Biochemist: This site on a phage tail protein from Eubacteriales mixes aromatic and aliphatic side chains with charged ones, across strands and loops. How does a nanobody cover the greasy parts while satisfying the polar groups beside them?

The target is: MYGRQNTEIVPGYLSYARGVGGHSPGWHRIAKIKGKFTEYSCVISVKRIWNRSAPEYQKIQFLSAYSARKFISLEAISASHIWTKIRETYDETEDCSYMEIYQNASSENWWLIIIENAIGAYEGSDWKAIPPELTQETLSGVTVLASLDLPANNPD

The starting nanobody is: QVQLQESGGGLVQAGGSLRLSCAASAADLSTFNVGWYRQAPGKERAAAAAAFANGVTLAADSVKGRFTISRDNAKNTVYLQMNSLKPEDTAVYYCAADDVTKVWGLYWGQGTQVTVSS

Computed backbone of the complex, before any changes:
């Protein structure tokens, strides 16, 4: 299949969502994938898109190879450091994994979430961006698989 | 350099049990996610179970309830207890470890053969 790969859009490679980050601080789900031993890596970008707000932008690599799972900060432009942590969780009831970002203060801002999948050629297994959805620090049947404290780059 | 050594494989009858060990040298496994993987003849390698540095464990659906992963940080070793073994569990079993404090680095053991006779 050599020649076709050069001219085709890979299904599921790019995913995006918009939504209001919660009016309360807390963990927000921003991406979803089926299963627990996924080997699908991606780059996820989260930004505030309301032009009356201080700029907030996080670009993060997620690397996944079975039990090896890591977030790596690629770029952070933050006027207020409102997003302080990112984590991956697995929900055993749904058999799904989520990426969740922690908002440390109330906001009425809209978010844009963009995902670029590294191996989006396989059907039904790519990370999907979802509108931000508030969740709890802990939930029954939900476990944390990876996490990263996000950098602050806003000078005083 | 981190080195992993598996042991405990062998021949066992269906319904039997085996305990695999993955011992590490040149690194403290307490900051590692450690997984057991297996490759049956003619098949792709697949994850069987994982013990995360934060204490979480997961098992693949095909072995859930039969395989239990555990770690002993004092011995710098991760174990896979395999019970109620079936012929389809026949495979080379590999230990793999990833240091959660580093950008990337997945270290593999040499593998140990498990053969389950019917």
């Amino acid at each position: 299949m050599y020649g076709r790969q050069n001219t085709e859009i890979v299904p599921g490679y790019l995913s995006y969502a918009r939504g209001v980050g919660g009016h309360s601080p807390g963990w927000h789900r921003i991406a979803k994938i089926k299963g627990k031993f996924t080997e699908y890596s991606c780059v996820i970008s989260v930004k505030r898109i309301w032009n009356r707000s201080a700029p907030e932008y996080q670009k993060i690599q997620f690397l996944s190879a079975y039990s090896a799972r890591k977030f790596i900060s690629l770029e952070a432009i933050s006027a207020s450091h409102i997003w302080t942590k990112i984590r991956e969780t697995y929900d055993e009831t749904e058999d799904c994994s989520y990426m969740e970002i922690y908002q440390n203060a109330s906001s009425e801002n809209w978010w844009l979430i963009i995902i670029e999948n590294a191996i989006g050629a396989y059907e039904g297994s790519d990370w999907k961006a979802i509108p931000p959805e508030l969740t709890q620090e802990t939930l029954s049947g939900v476990t944390v698989l990876a996490s990263l404290d996000l950098p602050a780059n806003n000078p005083d | 350099q981190v080195q992993l050594q598996e042991s405990g494989g062998g021949l066992v009858q269906a319904g039997g049990s085996l305990r695999l060990s993955c011992a590490a040298s040149a690194a403290d496994l307490s900051t590692f996610n450690v997984g057991w993987y297996r490759q049956a003849p003619g098949k792709e390698r697949a994850a069987a179970a994982a013990a995360f540095a934060n204490g979480v464990t997961l098992a693949a659906d095909s072995v859930k309830g039969r395989f239990t992963i555990s770690r002993d940080n004092a011995k710098n070793t991760v174990y896979l207890q395999m019970n109620s073994l079936k012929p389809e569990d026949t495979a080379v079993y590999y230990c793999a470890a990833d240091d959660v404090t580093k950008v990337w680095g997945l270290y593999w053991g040499q593998g140990t053969q498990v053969t389950v006779s019917s």

Structural biologist: All structures and binding effects here are computed, and none has been checked by experiment. Numbering runs sequentially along each chain, without an antibody scheme. Initially, the binder's CDR2 lies against target Phe37 and Leu145, its framework Tyr37 meets target Tyr66 and Ser67, and CDR3 runs along target Ala68, Lys70 and Ile72. Each variant is compared with the parent, the best design so far.

Biochemist: What does glycine 35 to serine do in the binder's CDR1?

Structural biologist: Predicted affinity falls. Gly35 only grazes target Ser67, and the variant has no reliable bound model. There may be little room for a side chain here.

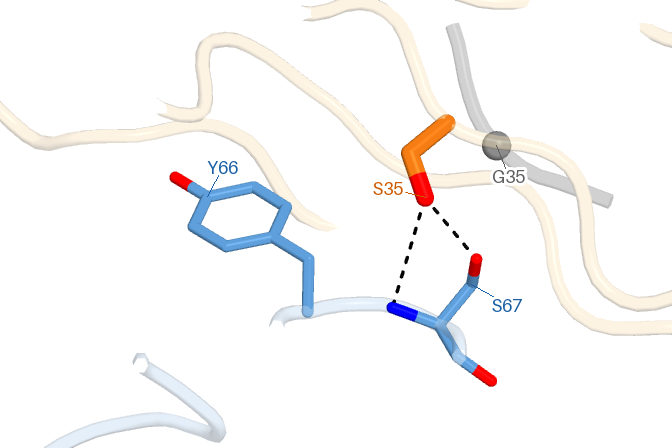
Glycine 35 to serine near target Tyr66 and Ser67, with the old residue gray, the new orange and the target blue. In every panel, a dashed line is a polar contact in that particular model; the text counts only contacts that most of the models share.

Biochemist: And its neighbor, valine 34 to methionine?

Structural biologist: The calculation disfavors it. Val34 hardly reaches target Ser67, and the variant's placement is uncertain, so the contacts don't explain the loss.

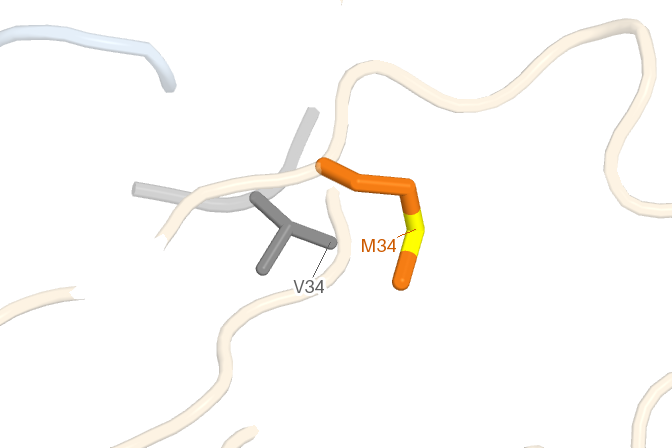
Valine 34 to methionine, with no target residue close enough to draw.

Biochemist: In CDR3, what about valine 100 to aspartate?

Structural biologist: Predicted affinity falls sharply. Val100 just brushes target Lys70. A carboxylate might seem a natural partner for that lysine, but no dependable pose supports a salt bridge.

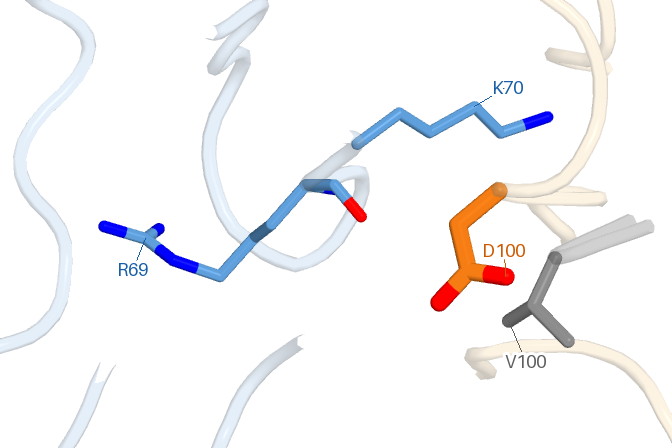
Valine 100 to aspartate, overlaid on the parent's pose near target Arg69 and Lys70.

Biochemist: Valine 103 to proline, in the same loop?

Structural biologist: That is expected to reduce affinity. Val103 rests against target Ile72, and the variant cannot be placed confidently. Proline restricts the backbone and lacks an amide hydrogen, so it may distort this stretch.

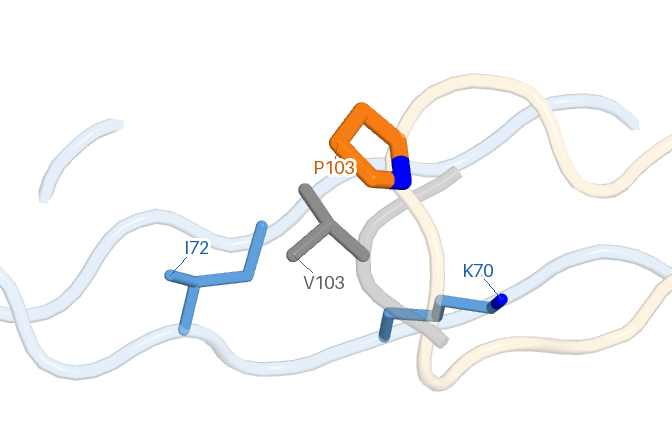
Valine 103 to proline, overlaid on the parent's pose near target Lys70 and Ile72.

Biochemist: Suppose leucine 58 to phenylalanine in CDR2 comes with valine 103 to serine.

Structural biologist: The pair is strongly disfavored. Leu58 nestles among target Lys36, Phe37, Tyr90 and Leu145. A ring could crowd them, or serine could give up the nonpolar contact with target Ile72. The new contacts are uncertain, and neither mutation can be blamed alone.

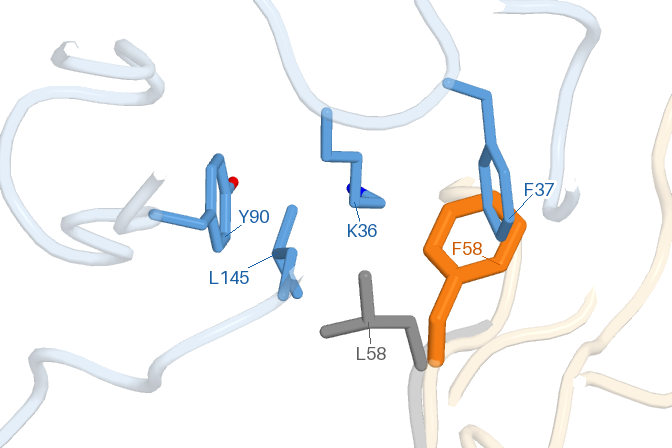
Leucine 58 to phenylalanine, overlaid on the parent's pose among target Lys36, Phe37, Tyr90 and Leu145.

Biochemist: How does leucine 106 to tyrosine fare in CDR3?

Structural biologist: Predicted affinity rises, and this becomes the parent. Leu106 scarcely meets target Ala68, whereas tyrosine packs against it. The broad ring probably covers that small methyl group better.

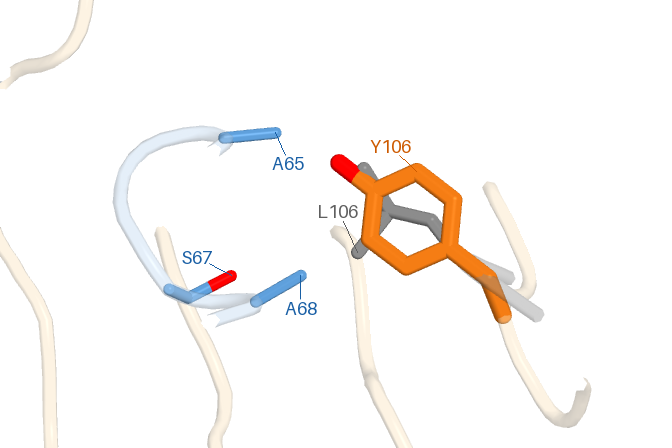
Leucine 106 to tyrosine beside target Ala65, Ser67 and Ala68.

Biochemist: What about aspartate 98 to glutamine with tyrosine 106 to isoleucine?

Structural biologist: Together they are expected to reduce affinity greatly. Both parent residues contact target Ala68, and Asp98 forms a salt bridge with target Lys70. No convincing complex emerges; losing the charge, the ring or both could be responsible.

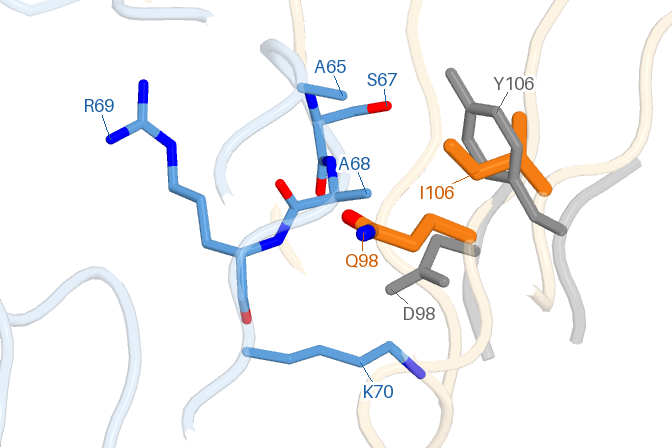
Aspartate 98 to glutamine and tyrosine 106 to isoleucine, overlaid on the parent's pose near target Ala68 and Lys70.

Biochemist: In CDR2, phenylalanine 52 to aspartate plus alanine 59 to glutamate?

Structural biologist: Computed affinity drops steeply. Phe52 lies against target Arg69 and Leu145, while Ala59 skims target Lys36 and Phe37. The variant has no trustworthy pose. Nearby positive charges perhaps cannot repay the lost ring and the cost of stripping water from two acids.

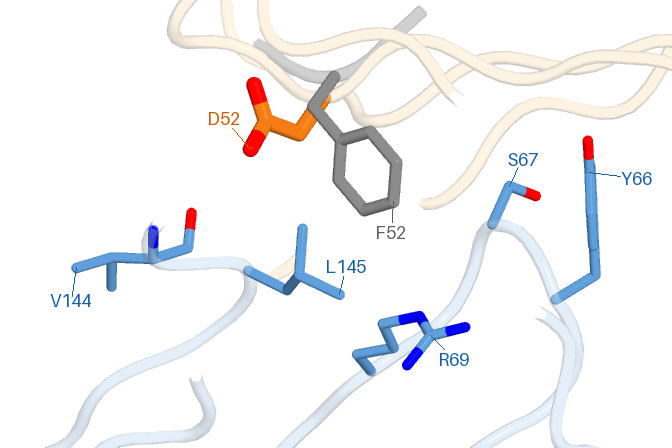
Phenylalanine 52 to aspartate, overlaid on the parent's pose near target Arg69 and Leu145.

Biochemist: And valine 56 to glycine, also in CDR2?

Structural biologist: The calculation favors it, so it joins Tyr106 in the parent. Packing against target Thr143 dwindles to a light touch, but binder Asn54 now rests on target Val144. Binder Asn33 loses its packing on target Ser67, and binder Asp61 no longer sits near the like charge of target Asp95. Glycine may let the loop settle differently.

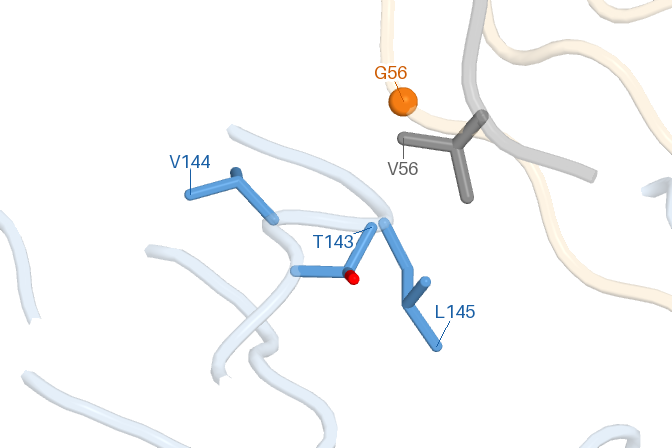
Valine 56 to glycine beside target Thr143, Val144 and Leu145.

Biochemist: What of asparagine 33 to tyrosine in CDR1, with phenylalanine 52 to leucine?

Structural biologist: Predicted affinity falls a long way. Asn33 hydrogen-bonds to the backbone of target Ser67, and Phe52 covers target Ser67, Arg69 and Leu145. The variant's arrangement is unresolved, but tyrosine may be too long for that bond, and leucine offers less surface.

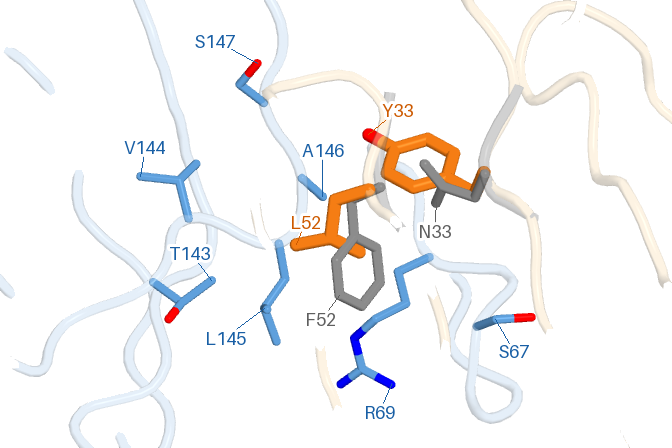
Asparagine 33 to tyrosine and phenylalanine 52 to leucine, overlaid on the parent's pose near target Ser67, Arg69 and Leu145.

Biochemist: Glycine 56 to aspartate together with leucine 58 to glutamine?

Structural biologist: That combination is heavily disfavored. Gly56 lightly touches target Thr143, while Leu58 sits against target Phe37, Tyr90 and Leu145. Without a reliable pose, I can only suggest lost loop flexibility or a polar amide poorly suited to greasy neighbors.

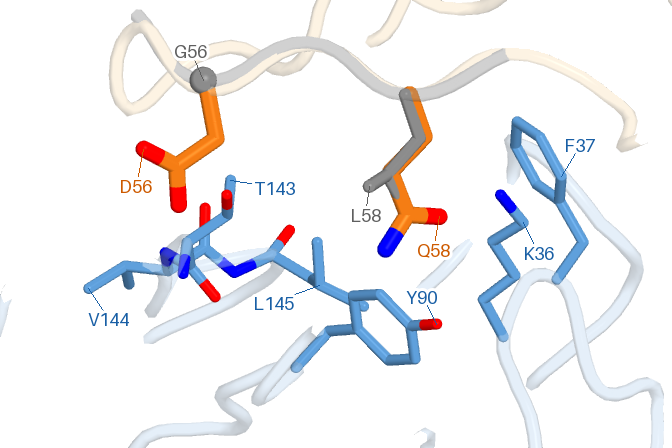
Glycine 56 to aspartate and leucine 58 to glutamine, overlaid on the parent's pose near target Phe37, Thr143 and Leu145.

Biochemist: What does leucine 58 to glutamate do alone?

Structural biologist: It is expected to reduce affinity severely. The new contacts cannot be assigned, but burying a charge against target Phe37 and Leu145 is probably costly, even with target Lys36 nearby.

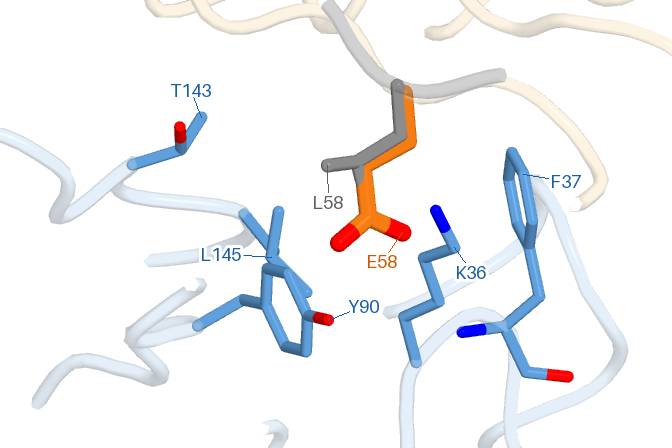
Leucine 58 to glutamate, overlaid on the parent's pose among target Lys36, Phe37, Tyr90 and Leu145.

Biochemist: And alanine 50 to proline, at the start of CDR2?

Structural biologist: Modeled affinity falls sharply. Ala50 fits against target Phe37 and Ser67, and the variant finds no clear binding position. Proline may disrupt the strand supporting those contacts.

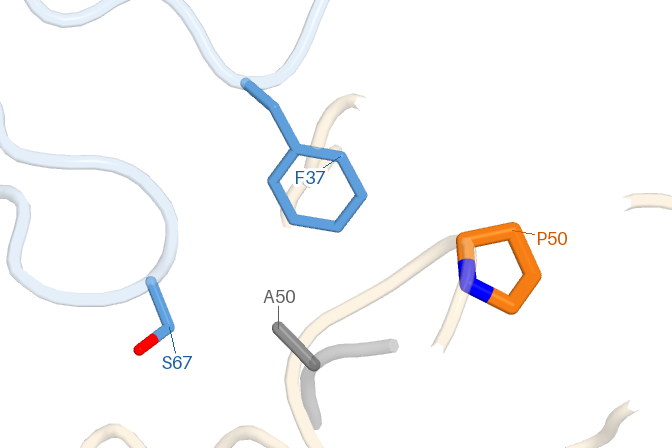
Alanine 50 to proline, overlaid on the parent's pose near target Phe37 and Ser67.

Biochemist: How about leucine 58 to isoleucine with valine 103 to isoleucine?

Structural biologist: They are expected to enhance affinity, and both enter the parent. Ile58 keeps target Phe37 and Leu145, gives up Tyr90, and adds Lys36 and Thr143. Ile103 retains the parent's packing on target Ile72 and backbone hydrogen bond to target Lys70. Binder Ala47 loses contact with target Tyr66. The nonpolar shapes may fit better, though neither mutation earns the credit alone.

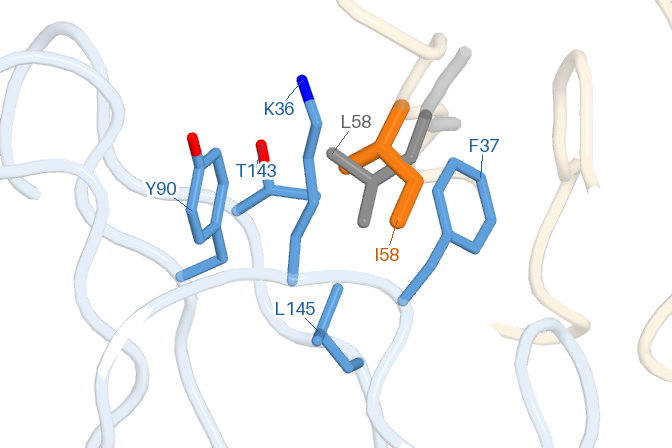
Leucine 58 to isoleucine among target Lys36, Phe37, Tyr90, Thr143 and Leu145.

Biochemist: What happens with asparagine 33 to aspartate?

Structural biologist: The calculation strongly disfavors it. Asn33 bonds to the backbone of target Ser67, and the variant yields no credible pose. Aspartate is similar in size but cannot normally donate a hydrogen bond, suggesting that the neutral amide matters.

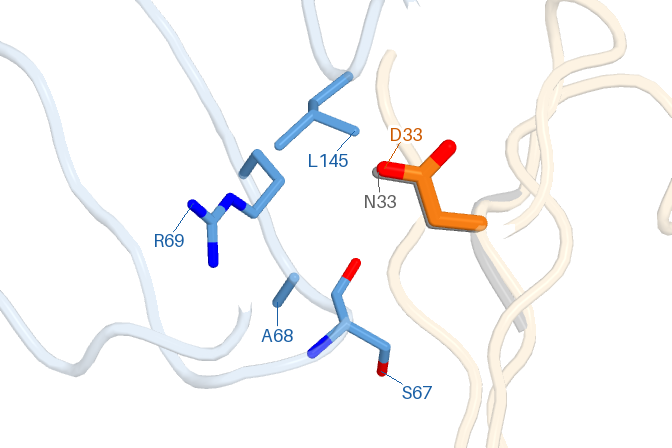
Asparagine 33 to aspartate, overlaid on the parent's pose near target Ser67, Ala68 and Arg69.

Biochemist: Which design comes out best overall?

Structural biologist: The one carrying Gly56, Ile58, Ile103 and Tyr106. Its predicted affinity is far above the starting design's, with moderate confidence in the modeled interface.

Its sequence is: QVQLQESGGGLVQAGGSLRLSCAASAADLSTFNVGWYRQAPGKERAAAAAAFANGGTIAADSVKGRFTISRDNAKNTVYLQMNSLKPEDTAVYYCAADDVTKIWGYYWGQGTQVTVSS

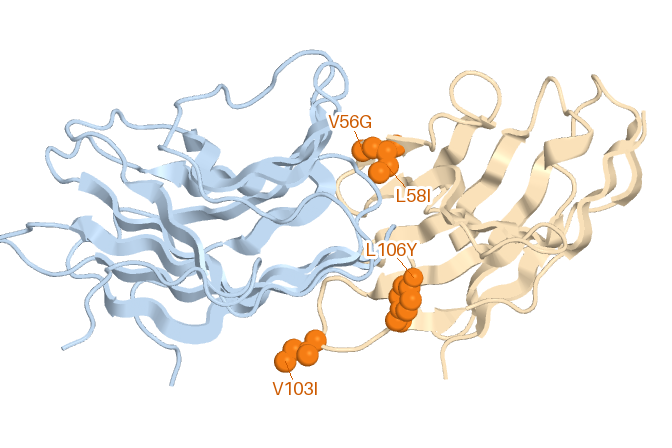
The final complex, with the target pale blue, the binder pale orange and the mutated side chains as orange spheres.

Biochemist: So what does this target want from a binder?

Structural biologist: The predictions favor nonpolar cover for target Phe37 and Leu145, supplied by small Ala50, aromatic Phe52 and aliphatic Ile58, with flexible Gly56 nearby. In CDR3, they favor aliphatic Ile103 against target Ile72 and aromatic Tyr106 over target Ala68.

Polar contacts complete the model. Binder Asn33 and Tyr37 hydrogen-bond to target Ser67, and the CDR3 backbone bonds to target Lys70. Binder Asp98, Asp61 and Lys64 form salt bridges with target Lys70, Lys36 and Glu92, respectively, although no variant isolates their value.

The predictions argue against proline at binder positions 50 and 103, methionine at 34 and serine at 35. Despite the site's lysines and arginine, they also disfavor every variant that adds an acid, most clearly at 33, 58 and 100, where it is the only change.